# Binding the exposed strands of a DUF3764 protein

An exposed β-sheet poses a double chemical problem: its edges offer backbone groups that need well-aligned hydrogen-bond partners, while its face mixes greasy and polar side chains. Here such a surface belongs to a DUF3764 domain-containing protein from Rhodobacterales, and its partner is a 77-residue minibinder. All structures and binding effects are computed rather than measured, and may be mistaken.

Target sequence: MPKLIVTHDVDDVAHWLASPKRAEVFEGIATDLQTYVLPGDERRVALSMEVADMDAMEAMLKSEAGAEAMKYDGVHPDTIVIYFAG

Starting binder: SRRDRPVRAEATLYDREGRPVLTASGDVSAAQPRGFARVELPDGRRVAVAFETEALNPDDDDPILRITATVFEYVPQ

Predicted structure:
């Protein structure tokens, strides 16, 4: 299974950390969701995961449900950078 | 080839006294330019080290890669 980390800015780190949206959106798609913050940056966060279904992941990220979750979480979509385990 | 040749990226974490605590590493390449490694510090804290590369001479068959590392701290749920 691919391991990846998704990084991006959010409007409010505490709100993002408390959100149920990540677990809801990735249910059945990815596991082992772990959250991170960037020390000294009030907005940059990261989420690591193991992806069970990359096609479903891409479809979810393009979906209306994915867009709604990003809006609720305050995610700045133009700041998304994805890293893969090597 | 710049696309497939792996480079071992390394980031060394230091304490306040300037002493090395841990080295995180991961493979990156022109074809796979963003990598990460998760590591546990001696005090039990966890971090993710995100590596990103930029080819400084991209037309070269074996380009020089600039590597940047960003350290994220795990937040327990």
């Amino acid at each position: 299974m691919p391991k990846l980390i998704v990084t991006h800015d959010v409007d409010d780190v505490a709100h993002w950390l408390a959100s149920p949206k990540r677990a809801e959106v990735f249910e059945g798609i990815a596991t082992d969701l772990q959250t991170y913050v960037l020390p000294g940056d009030e907005r940059r966060v990261a989420l690591s995961m193991e992806v069970a279904d990359m096609d479903a992941m891409e479809a979810m990220l393009k979906s209306e449900a994915g867009a709604e979750a990003m809006k609720y979480d305050g995610v700045h979509p133009d700041t998304i950078v994805i890293y893969f385990a090597g | 080839s710049r696309r497939d040749r792996p480079v071992r990226a390394e980031a060394t974490l230091y304490d306040r006294e300037g002493r090395p605590v841990l080295t995180a590493s991961g493979d990156v390449s022109a074809a796979q330019p963003r990598g990460f490694a998760r590591v546990e510090l001696p005090d039990g804290r966890r971090v993710a080290v995100a590596f990103e590369t930029e080819a400084l001479n991209p037309d070269d068959d074996d380009p020089i890669l600039r590597i940047t590392a960003t350290v994220f701290e795990y937040v327990p749920q």

Each trial alters the running best, initially the starting binder. Substitutions always refer to binder residues.

## Trial 1: F36->I + F51->Y

F36, in binder strand 3, lies against target K3, L4, I5 and Y83 to A85, and pairs its backbone with F84. F51, in strand 4, only grazes target Y83. The variant comes out far behind in the prediction. I36 retains just I5 and A85, binder R34 and R38 lose polar contacts, and Y51 remains peripheral. Losing the broad ring is the likelier cause, though neither substitution is isolated.

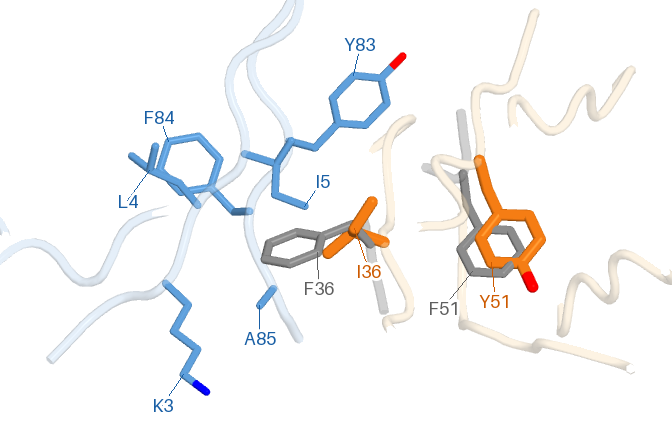
F36->I + F51->Y near target I5, Y83 and F84, with old side chains gray, new ones orange and target residues blue. Each close-up shows one of several predicted models, with close polar atoms joined by dashes; some don't hold up in repeat predictions, and the text doesn't count them.

## Trial 2: R38->A + F72->D

R38, in strand 3, forms a salt bridge with target D32 and hydrogen bonds with Q34 and S48. F72, in strand 5, nestles among target T7, Y36 to L38 and R44 to A46. The prediction puts this pair far behind, with no reliable binding arrangement. Burying a carboxylate in a largely nonpolar patch is probably costly, as may be removing arginine's bonds.

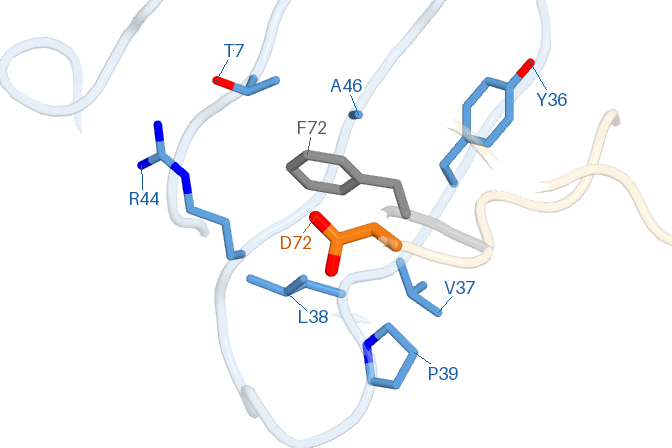
F72->D, overlaid on the earlier pose, near target Y36, L38 and A46.

## Trial 3: R34->I

R34, in strand 3, touches target V81 and Y83, hydrogen-bonds to the I82 backbone and pairs its own backbone with F84. Isoleucine comes out behind in the prediction. Only the Y83 contact survives, suggesting that arginine's long, polar side chain helps fasten this strand edge.

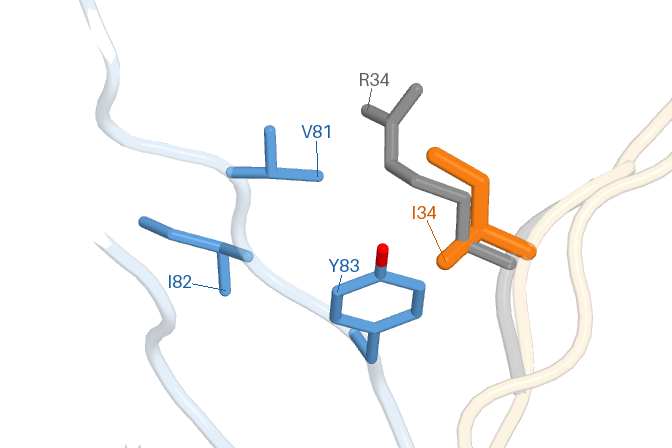
R34->I beside target V81, I82 and Y83.

## Trial 4: Y74->H

Y74, in strand 5, rests on target Q34 and Y36. The variant comes out about level in the prediction and is not kept. Histidine preserves both contacts and hydrogen-bonds to Q34, while binder R38 loses its bond there, plausibly an even trade.

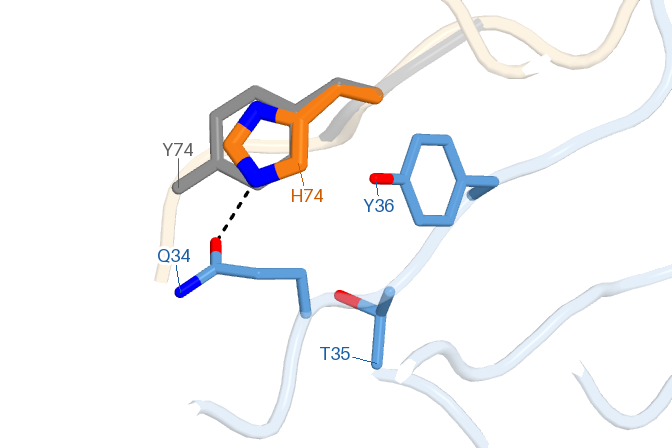
Y74->H beside target Q34 and Y36.

## Trial 5: G35->M

G35, in strand 3, brushes target Y83 and F84. Methionine comes out ahead in the prediction and joins the running best. It only skims those residues and G86, and binder R34 loses target V81, so contacts do not explain the gain. Replacing flexible glycine may steady the strand.

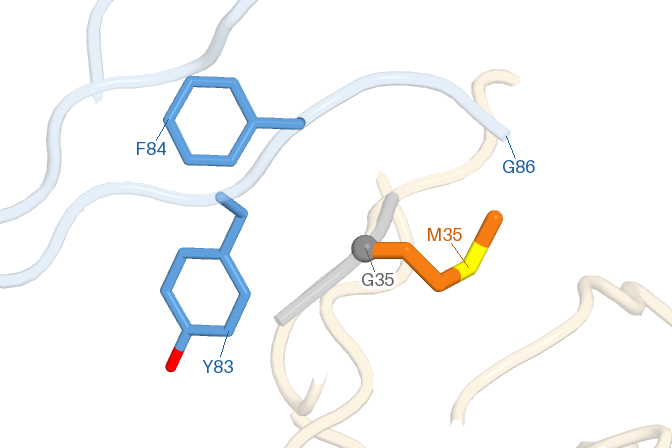
G35->M near target Y83, F84 and G86.

## Trial 6: A50->G + F72->I

A50, in strand 4, touches target Y83, while F72 fills the patch around target Y36 and L38. Together the substitutions fall far behind in the prediction, leaving no dependable model of the complex. Glycine may loosen its strand, and isoleucine may cover the patch less well than a ring.

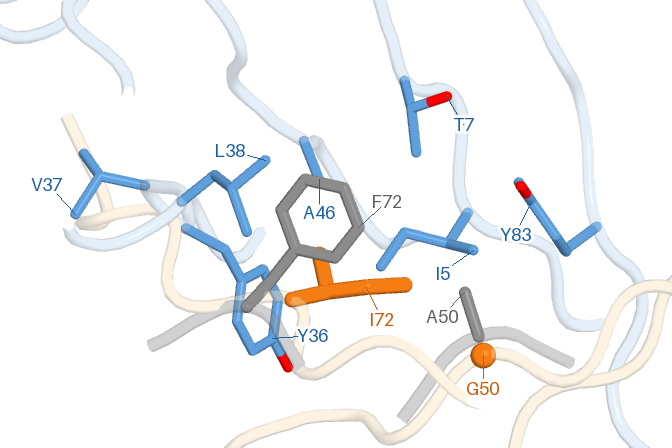
A50->G + F72->I, overlaid on the earlier pose, near target Y36, L38 and Y83.

## Trial 7: G26->V + D61->E

Neither G26, in strand 2, nor D61, in a loop, consistently touches the target. This pair comes out ahead in the prediction, and both are carried forward. V26 reaches target G86, binder M35 settles against target F84, and binder F36 gains a backbone bond to G86. Since E61 stays off the interface, valine is the likelier contributor, perhaps by supporting longer strand pairing.

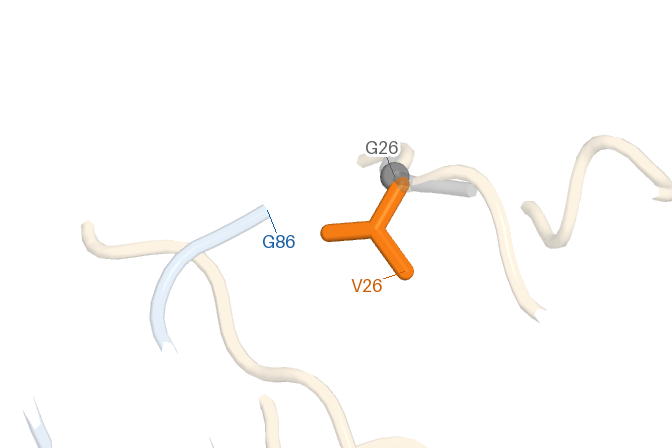
G26->V beside target G86.

## Trial 8: V26->G + M35->P

V26 contacts target G86, and M35 contacts target F84. In the prediction, the variant lands far behind. Both contacts fade, along with hydrogen bonds to target I82, Y83 and G86. Proline lacks a backbone NH and fits strands poorly, which probably compounds the loss of valine.

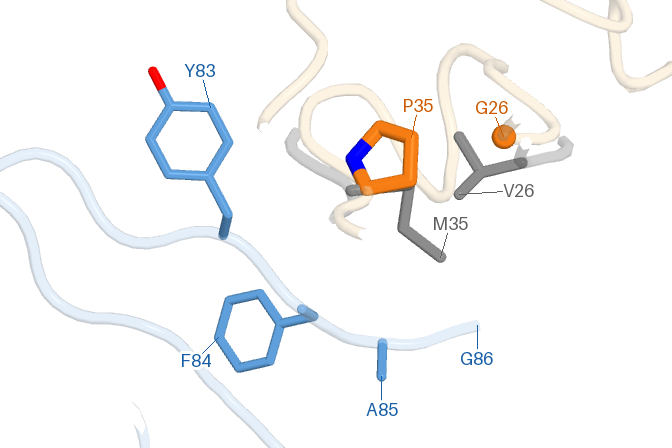
V26->G + M35->P near target Y83 to G86.

## Trial 9: R34->V + F36->Y

R34 bonds to the target's I82 backbone, and F36 spans the surface from target K3 to A85. The result is far behind in the prediction. Backbone pairing persists, but V34 loses the I82 bond and Y36 loses K3. Given trial 3, removing arginine is a plausible cause.

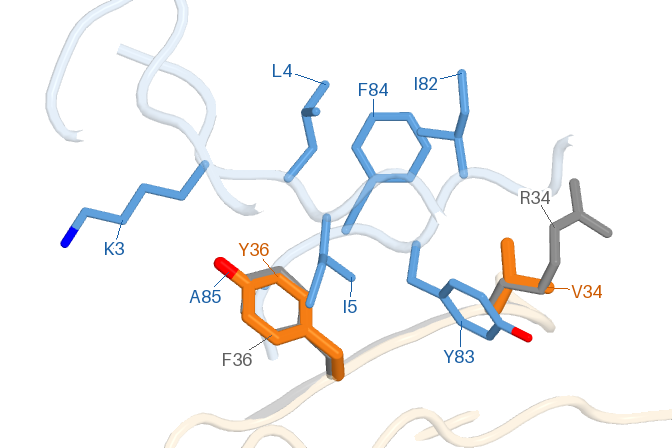
R34->V + F36->Y near target K3, I5, I82 and Y83.

## Trial 10: M35->L + E52->M

M35 leans on target F84, while E52, in strand 4, hydrogen-bonds to target Y83. The prediction shows little change, so the running best stands. L35 touches F84 and G86, and M52 lies against target V81 and Y83. Added nonpolar contact may offset the lost hydrogen bond.

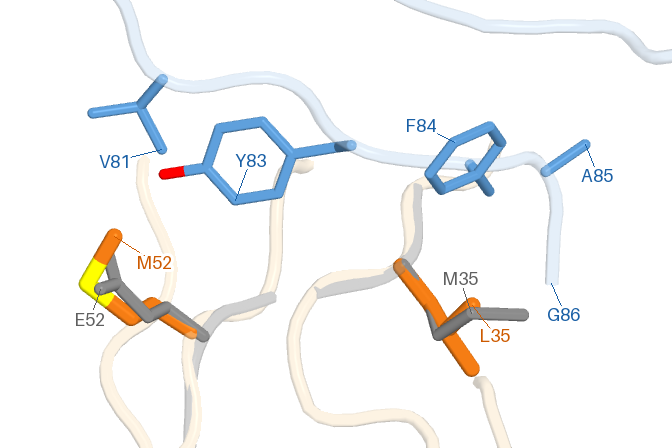
M35->L + E52->M near target V81, Y83, F84 and G86.

## Trial 11: F36->Y + R38->H

F36 covers the target's I5 patch, and R38 bonds to target Q34 and S48 near the like-charged K3. This variant finishes roughly even in the prediction and is set aside. The new tyrosine keeps most of the ring's contacts, while histidine bonds to target Y36 instead. Tyrosine thus seems tolerable, which points toward R34->V as the main liability in trial 9.

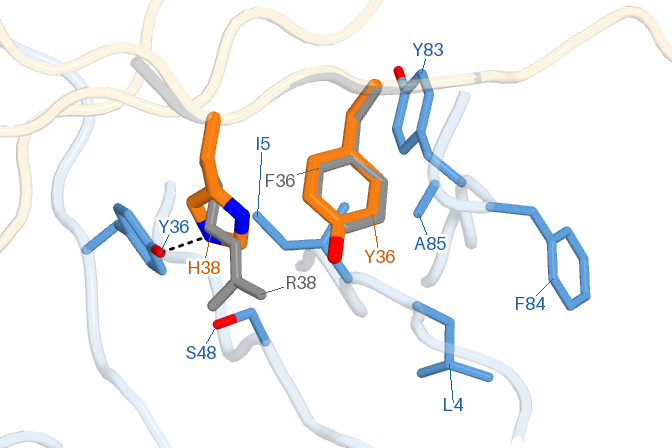
F36->Y + R38->H near target I5, Y36, S48 and F84.

## Trial 12: R34->G + Q77->F

R34 engages target I82, Y83 and F84, and the terminal Q77 hydrogen-bonds to target T35. The pair comes out far behind in the prediction. G34 keeps only its backbone pairing, F77 scarcely reaches the target, and binder F36 loses its bond to G86. Both ends of the interface probably suffer.

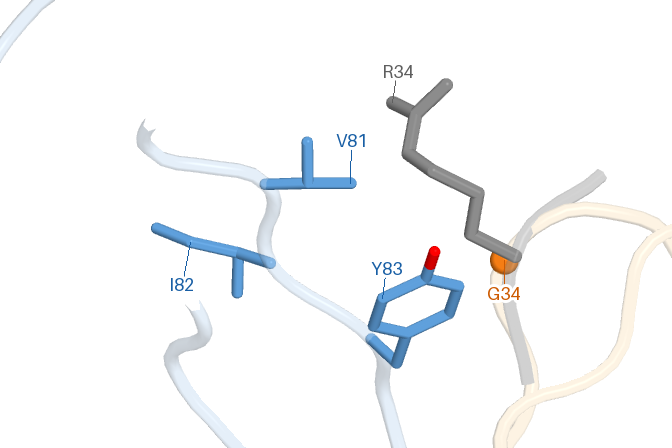
R34->G beside target V81, I82 and Y83.

## Trial 13: F51->Y + E73->D

F51 skims target Y83, while E73, in strand 5, pairs with the target's V37 backbone and touches P39. The predicted outcome is about level, and neither substitution is retained. Contacts are unchanged, as might be expected for a peripheral ring and a bond made through the backbone.

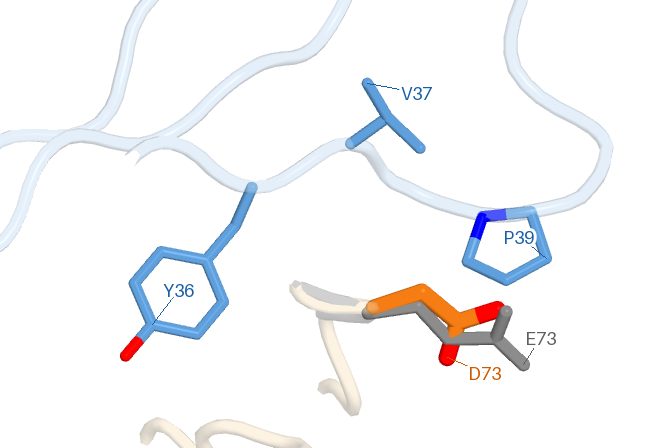
E73->D beside target V37 and P39.

## Trial 14: A50->R + V75->L

A50 sits against target Y83. V75, in the binder's tail, touches target L17 and V37 and bonds through its backbone to T35. The prediction places the variant behind. Leucine preserves valine's contacts, whereas R50, still on Y83, brings positive charge near target R44. Repulsion is a reasonable explanation.

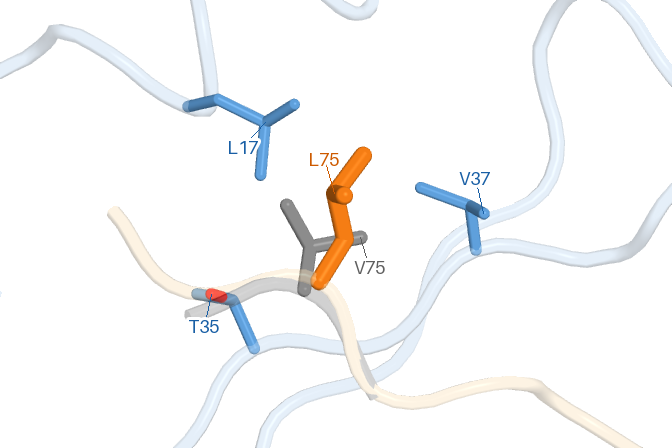
V75->L beside target L17, T35 and V37.

## Trial 15: E73->F + Y74->Q

E73 meets target V37 and P39, and Y74 meets target Q34 and Y36. The variant comes out neither ahead nor behind in the prediction and is not adopted. Those contacts persist, and Q74 bonds to Q34, although binder R38 and V75 each give up a hydrogen bond. Both positions appear to accept varied side chains.

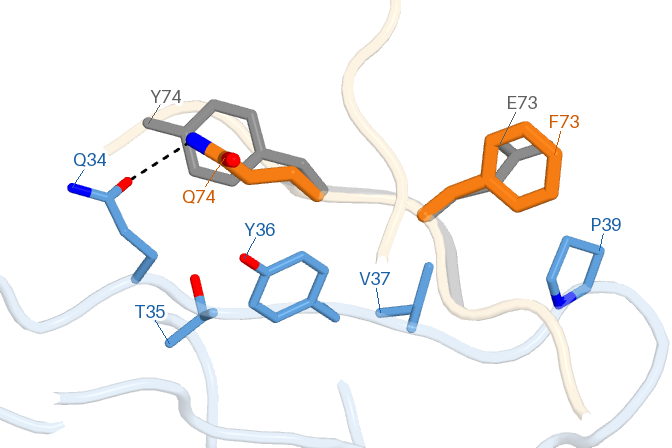
E73->F + Y74->Q near target Q34, Y36, V37 and P39.

## Trial 16: F72->Y

F72 is surrounded by target T7, Y36, L38 and R44 to A46. Tyrosine comes out about level in the prediction, leaving the running best unchanged. It keeps this packing and adds a hydrogen bond to R44, which may only repay the cost of taking its hydroxyl out of water.

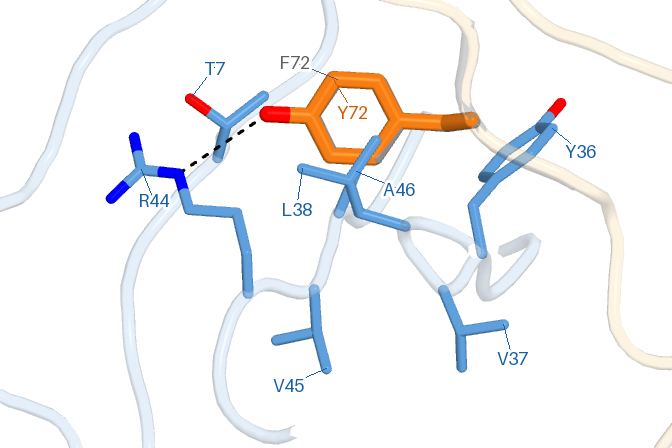
F72->Y among target T7, Y36, L38 and R44.

## Trial 17: T23->V + F72->Y

T23, in strand 2, has no lasting target contact, and F72 occupies the patch beside target R44. This combination comes out ahead in the prediction and becomes the running best. Y72 again bonds to R44, while V23 stays off the interface. Since tyrosine alone makes little difference, valine appears to matter, by itself or in combination. Contacts do not explain why, though it may stabilize the binder's sheet.

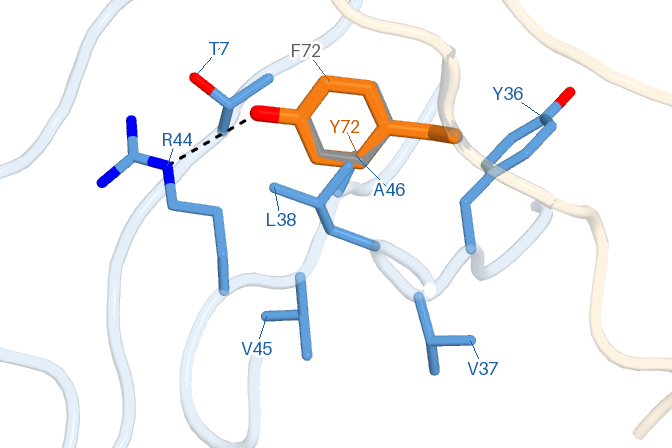
F72->Y beside target Y36, L38, R44 and A46.

## Trial 18: R34->I + V75->S

R34 bonds to target I82 and F84, and V75 lies against target L17 and V37. The variant drops far behind in the prediction. I34 loses both bonds, S75 loses L17, and binder Q77 releases target T35. The setback exceeds that of R34->I in an earlier background, suggesting that a nonpolar residue at 75 also matters.

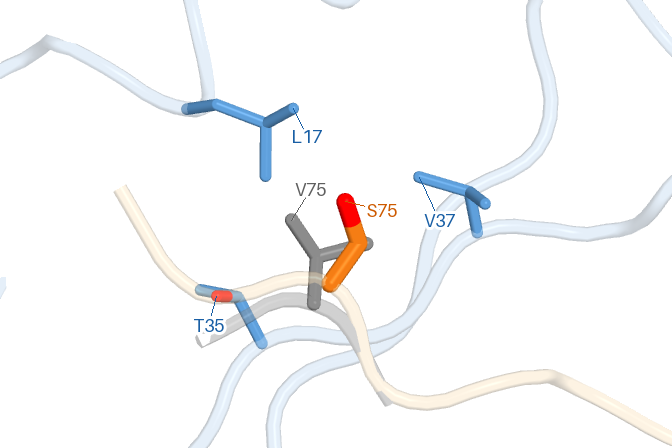
V75->S beside target L17, T35 and V37.

## Trial 19: R46->M

R46, in strand 4, hydrogen-bonds to target Q34. The prediction is essentially a tie, and arginine stays. Methionine merely brushes target Q34 and Y36, so the lost bond seems dispensable.

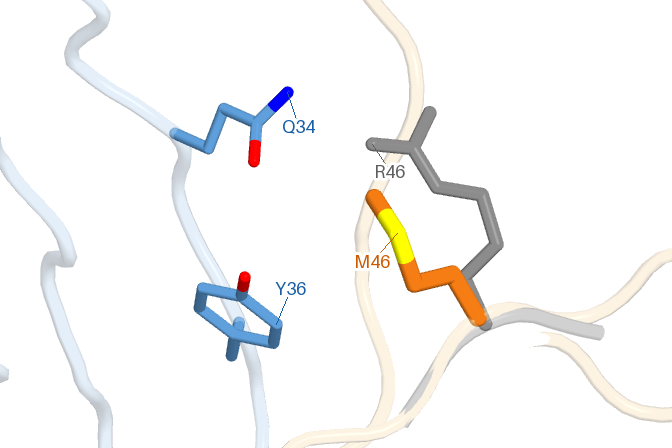
R46->M near target Q34 and Y36.

## What the target asks of a binder

The overall best carries T23->V + G26->V + G35->M + D61->E + F72->Y. It comes out far ahead of the start in the prediction, with a confidently modelled interface.

Final binder: SRRDRPVRAEATLYDREGRPVLVASVDVSAAQPRMFARVELPDGRRVAVAFETEALNPDDEDPILRITATVYEYVPQ

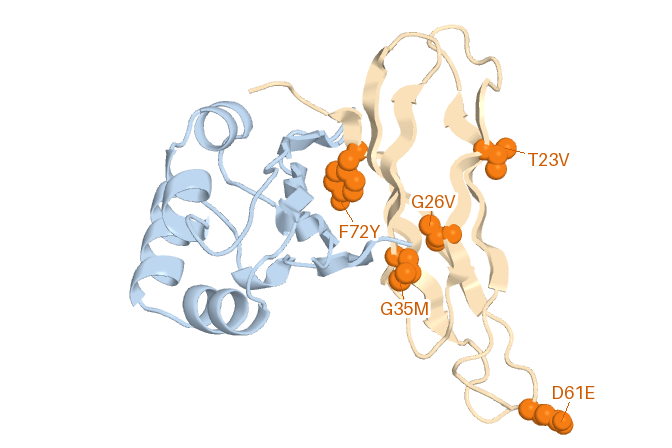
The final complex, with the target pale blue, the binder pale orange and side chains that differ from the start as orange spheres.

The predictions favor backbone pairing along two target edges: binder positions 34 and 36 with target F84 and G86, and binder positions 73 and 75 with target V37 and T35. Among binder side chains, they favor aromatic rings at 36 and 72, arginine at 34 and a nonpolar residue at 75. Methionine is preferred to glycine at 35, and valines at 23 and 26 accompany further gains. Positions 46, 52, 73 and 74 appear more forgiving.

They disfavor replacing R34, removing either ring, introducing glycine or proline into interface strands, and placing positive charge at binder position 50, near target R44. Except for R34, these warnings rest on paired substitutions and are correspondingly less certain.